Student: The site on this UspA domain-containing protein from Wenyingzhuangia mixes phenylalanine rings with asparagine amides and charged lysines. How can a nanobody cover the greasy groups while still giving the polar ones partners?

The target: MNKILVPTDFSIESLSLLIGALENENNSVDIVLVYGMSLPTSITELLFFSKQKCLEELQNIEFLNALSDVKEVYKDKINSITSDFFHGFNKNAFQNYLQGHGINKAYIPDDGKSILSNKRKGFDLISFIKKSDTDICEIRYPNGENLKLVGFNMLIAN

The starting nanobody: QVQLQESGGGLVQAGGSLRLSCAASGSIFRDNVMGWYRQAPGKQRELLASIIIDGRTYYADSVKDRFTISRDNAKNTVYLQINSLKPEDTAVYYCNSDPGYDSDSDDEYWGQGTQVTVSS

Tutor: Every structure and outcome here is a model's prediction, not a measurement. Numbering runs sequentially along each chain, without an antibody scheme, and mutations are always in the binder. Initially, binder Val33, Ser50, Ile52, Arg56 and Tyr58 surround target Phe89. Binder Asp98 and Tyr37 hydrogen-bond to target Asn90 and Asn92 respectively.

Student: Is Arg56Ile + Tyr58His + Tyr101Ser a stronger binder than the start, or a weaker one?

Tutor: Much weaker, by prediction. In CDR2, Arg56 and Tyr58 lie against target Phe89, while Tyr101 in CDR3 reaches target Lys91 and Phe128. Shrinking them all may remove too much surface, but the variant cannot be placed reliably, and no single mutation can be blamed.

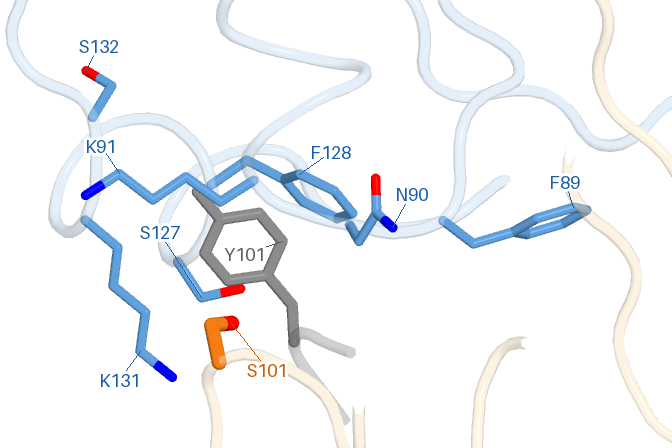
Tyr101Ser, laid onto the earlier pose near target Lys91, Phe128 and Lys131, with the old side chain gray, the new orange and target residues blue. Dashes in these pictures mark polar contacts in a single prediction; a bond that most other predictions lack is treated as absent in the text.

Student: Does Tyr101Ile improve or worsen binding?

Tutor: It improves predicted binding and becomes the working design. Isoleucine gives up tyrosine's contact with target Asn90, keeps Lys91, Ser127, Phe128 and Lys131, and adds a hydrogen bond from its backbone to Lys131. A compact hydrocarbon probably fits better between the ring and the lysines' greasy stems.

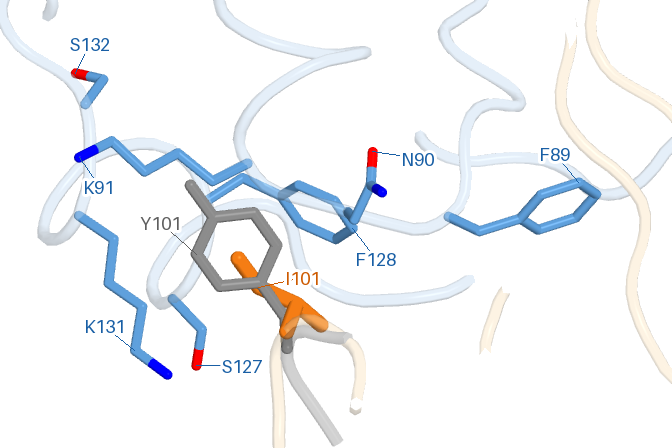
Tyr101Ile beside target Lys91, Ser127, Phe128 and Lys131.

Student: Does the nanobody bind better with Gly100Asp?

Tutor: Yes, it is predicted to, so we keep it. Either residue only grazes target Phe89 and Asn90. Nearby, binder Val33 and Ile101 gain packing on Asn90 as Asp98 loses it, and binder Leu47 shifts from target Asn92 to Asn96. Replacing flexible glycine may steady CDR3.

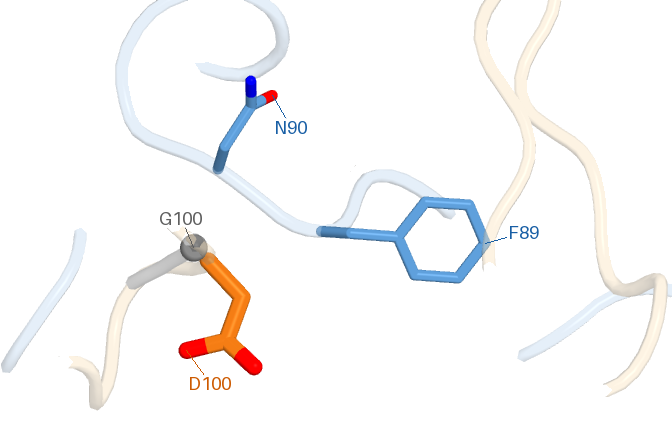
Gly100Asp near target Phe89 and Asn90.

Student: Is complex formation favoured or disfavoured by Thr57Ile?

Tutor: Neither, in the model, so the working design keeps threonine. Both side chains merely brush target Leu39 and Phe89. The backbones of binder Arg45 and Leu47 gain hydrogen bonds to target Asn96, but Arg56 loses its bond to target Ser38 and Tyr58 loses some packing. These shifts may cancel.

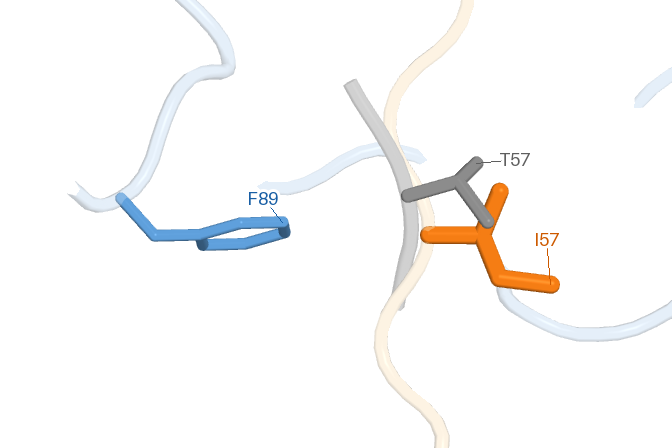
Thr57Ile near target Phe89.

Student: With Gly55Ser + Arg56Thr + Thr57Ser, does the binder hold on any differently?

Tutor: Yes, its predicted hold weakens. Arginine hydrogen-bonds to target Ser38 and rests on Thr41 and Phe89, whereas the shorter threonine retains only Phe89. Ser55 loses glycine's faint contact with target Thr41, and position 57 stays peripheral. Lost reach is a plausible cause, though the mutations are not separated.

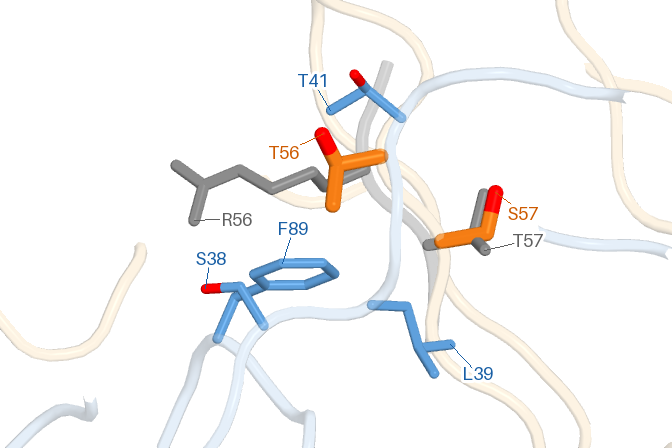
Arg56Thr and Thr57Ser near target Ser38, Leu39, Thr41 and Phe89.

Student: Does Asp54His make a stronger binder or a weaker one?

Tutor: A weaker one, computationally. This CDR2 aspartate just skims target Thr41, histidine has no lasting partner, and binder Arg56 gains packing on target Ser38. The contacts do not explain the drop.

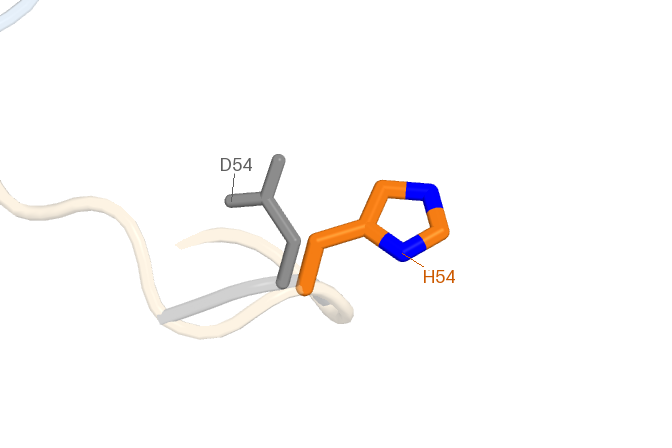
Asp54His, with no target residue close enough to draw.

Student: Can you tell me whether Arg56Tyr + Tyr58Ile + Ser103Tyr improves or worsens binding?

Tutor: It worsens predicted binding greatly, leaving no trustworthy arrangement. In the working design, Tyr58 covers target His87, Gly88, Phe89 and Ala93, and hydrogen-bonds to Asn96 and the Ala93 backbone. Isoleucine has no polar group to offer. Arg56 is replaced too, and Ser103, at the edge of target Lys131, grows bulky, so the cause is unresolved.

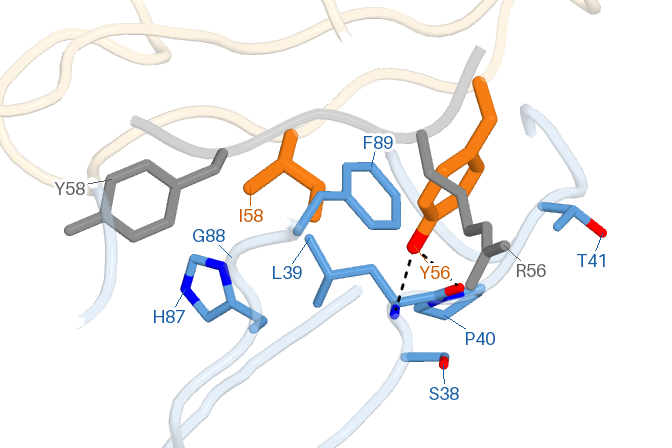
Tyr58Ile and Arg56Tyr near target Ser38, Thr41, His87 and Phe89.

Student: Is binding any better with Tyr58Pro?

Tutor: No, it is predicted to be far worse, with no dependable placement. Proline removes the ring that covers target His87 through Phe89, along with its hydroxyl. It also lacks a backbone NH and could distort the binder's strand, so this does not show that tyrosine itself is required.

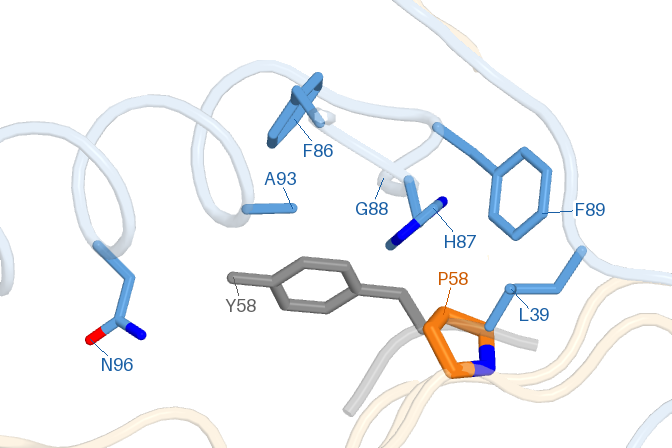
Tyr58Pro near target His87, Gly88, Phe89, Ala93 and Asn96.

Student: Does Ser50Leu + Arg56Thr + Tyr58Phe favour or disfavour the complex?

Tutor: The model strongly disfavours it and settles on no clear pose. Phenylalanine lacks tyrosine's hydrogen-bonding hydroxyl, and threonine lacks arginine's reach toward target Ser38. Leucine might crowd target Phe89, which Ser50 only brushes. Any of these could contribute.

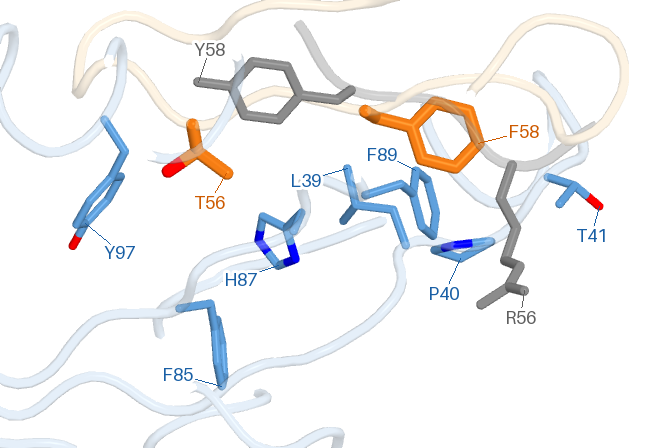
Tyr58Phe and Arg56Thr near target Thr41, His87 and Phe89.

Student: If we swap in Gly55Asn + Ile101Tyr + Ser103Trp, does the hold change?

Tutor: Yes, the predicted hold is far poorer, and the docking is uncertain. Gly55 and Ser103 are marginal, but Ile101 nestles against target Asn90, Lys91, Ser127, Phe128 and Lys131, its backbone hydrogen-bonded to Lys131 and the Phe89 backbone. Large rings at 101 and 103 might overfill this region, although the change at 55 could matter too.

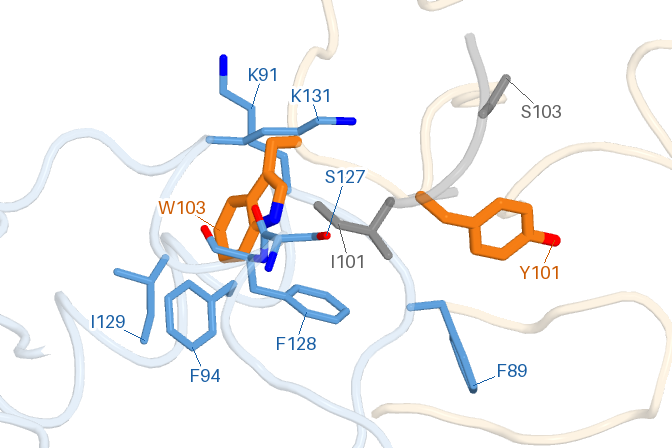
Ile101Tyr and Ser103Trp, laid onto the earlier pose near target Lys91, Phe128 and Lys131.

Student: Which describes Ile52Ala + Thr57Ile + Tyr58Gln, stronger or weaker?

Tutor: Stronger, by prediction, and it is the new working design. Ala52 still meets target Phe89, and Ile57 remains peripheral. Gln58 keeps target His87 and Phe89 but forfeits tyrosine's hydrogen bonds. The backbones of binder Arg45 and Leu47 now bond to target Asn96, and binder Tyr59 reaches target Leu46. Binder Tyr37 loses its bond to target Asn92, and Arg56 leaves target Thr41.

Smaller side chains may let the nanobody settle differently. Thr57Ile alone also brought those Asn96 bonds and looked neutral, so the credit belongs to the combination.

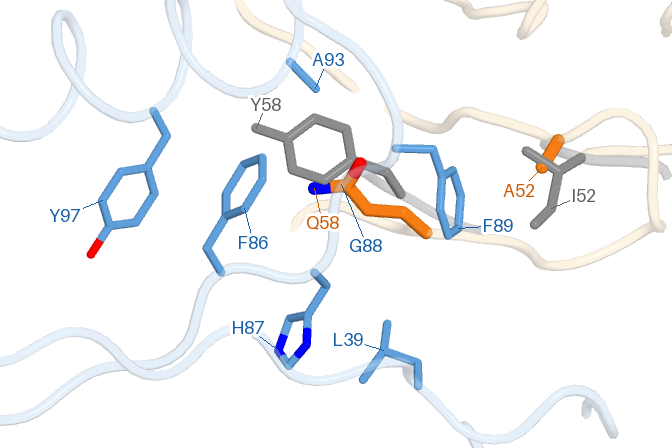
Tyr58Gln and Ile52Ala near target His87, Gly88 and Phe89.

Student: Does Ile101Tyr on its own now improve or worsen binding?

Tutor: It sharply worsens predicted binding. The backbone hydrogen bonds to target Phe89 and Lys131 survive, but tyrosine packs only against Phe128, losing Asn90, Lys91, Ser127 and Lys131. Binder Ser50 gains contact with target Phe89, evidently not enough. This isolated reversal supports the inference that isoleucine's shape suits the spot.

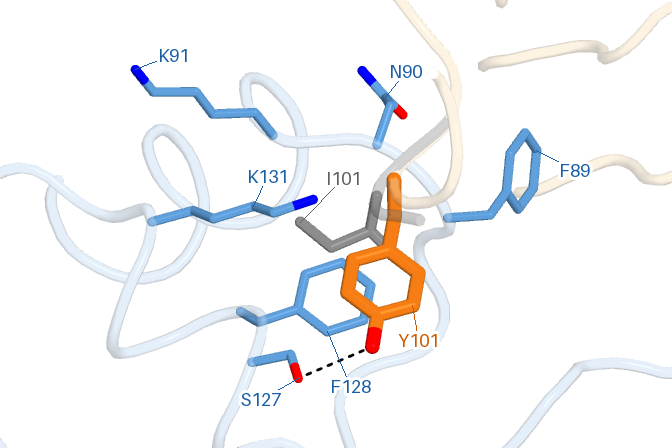
Ile101Tyr beside target Phe89, Lys91, Phe128 and Lys131.

Student: Does the nanobody bind better with Ile57Thr + Gln58Tyr + Ile101Tyr?

Tutor: No, far worse in the prediction, with no credible pose. This restores starting residues, giving up Gln58 against target His87 and Phe89, and Ile101 against target Lys91 and Phe128. Ile101Tyr is already damaging alone, so we learn little about 57 or 58.

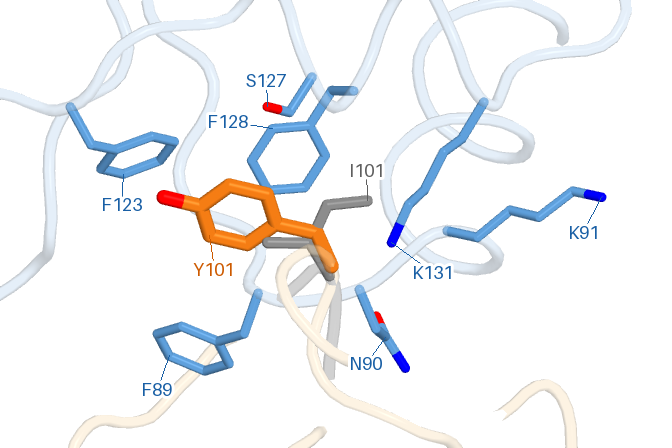
Ile101Tyr near target Phe89, Lys91, Phe128 and Lys131.

Student: Is complex formation favoured by Asp98Leu, or disfavoured?

Tutor: Disfavoured, as modelled. This CDR3 aspartate hydrogen-bonds to target Asn90 and Asn92, and to the backbone of Lys91 and Asn92. Leucine packs there but bonds only through its own backbone, to Asn90. Binder Asp106 gains a salt bridge to target Lys91, while binder Val33 leaves Asn90 and Arg45 loses its bond to target Asn96. The clustered donors probably need an acceptor, which a hydrocarbon cannot supply.

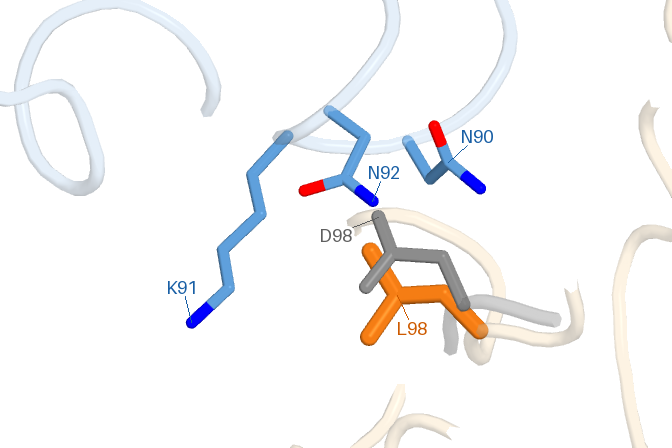
Asp98Leu beside target Asn90, Lys91 and Asn92.

Student: Does the binder hold on differently with Tyr59Val + Glu108Asp?

Tutor: Yes, it is expected to hold better, and both mutations join the working design. Valine in CDR2 keeps tyrosine's contact with target Leu46, and aspartate in CDR3 keeps glutamate's hydrogen bond to target Asn92. Shorter side chains may fit more neatly, but the unchanged partners do not explain the gain or show which mutation supplies it.

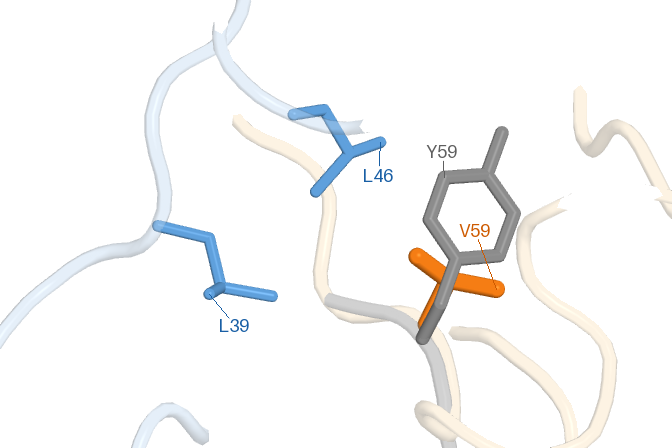
Tyr59Val near target Leu39 and Leu46.

Student: Is Ile57His + Gln58Ser a stronger binder or a weaker one?

Tutor: A weaker one, the model suggests. Histidine makes fuller contact with target Thr41, and binder Ser50 gains target Phe89. Serine keeps target His87 and Phe89 but loses glutamine's contact with Gly88. It may be too short, though histidine could equally be responsible.

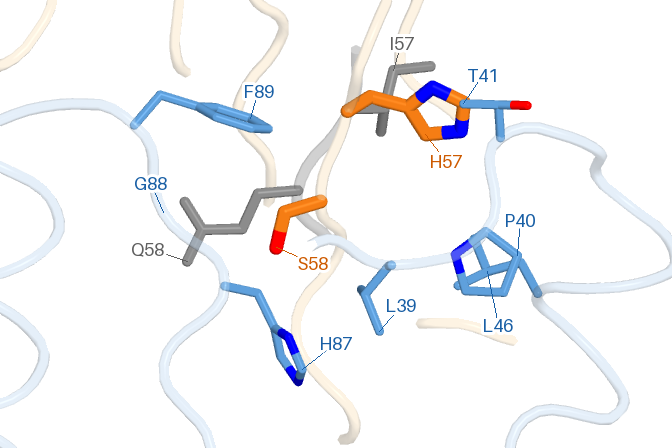
Gln58Ser and Ile57His near target Thr41, His87, Gly88 and Phe89.

Student: Which design is best overall?

Tutor: The one carrying Ile52Ala + Thr57Ile + Tyr58Gln + Tyr59Val + Gly100Asp + Tyr101Ile + Glu108Asp. It is predicted to bind far better than the start, with a confidently modelled interface.

Its sequence: QVQLQESGGGLVQAGGSLRLSCAASGSIFRDNVMGWYRQAPGKQRELLASIAIDGRIQVADSVKDRFTISRDNAKNTVYLQINSLKPEDTAVYYCNSDPDIDSDSDDDYWGQGTQVTVSS

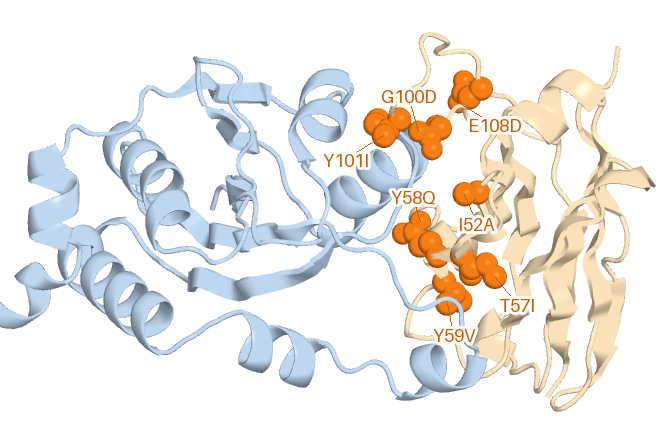
The whole final complex, target pale blue and binder pale orange, with side chains that differ from the start as orange spheres.

Student: So what does this target want from a binder?

Tutor: The predictions favour a compact, branched hydrophobe at binder position 101, against target Lys91, Phe128 and Lys131, and a carboxylate at 98 for target Asn90, Asn92 and the nearby backbone. Single mutations support both choices, and also aspartate over glycine at 100.

Around target Phe89, they favour Val33, Ala52, Arg56 and Gln58, although that evidence comes from contacts and combined mutations. Binder Val59 offers a small greasy group to target Leu46, Asp108 an acceptor to target Asn92, and the framework backbone at 45 and 47 bonds to target Asn96.

They argue against tyrosine at 101, leucine at 98, proline at 58 and histidine at 54. Replacing Arg56 also calls for caution, since every design that does so is predicted to bind less well, though always alongside other mutations.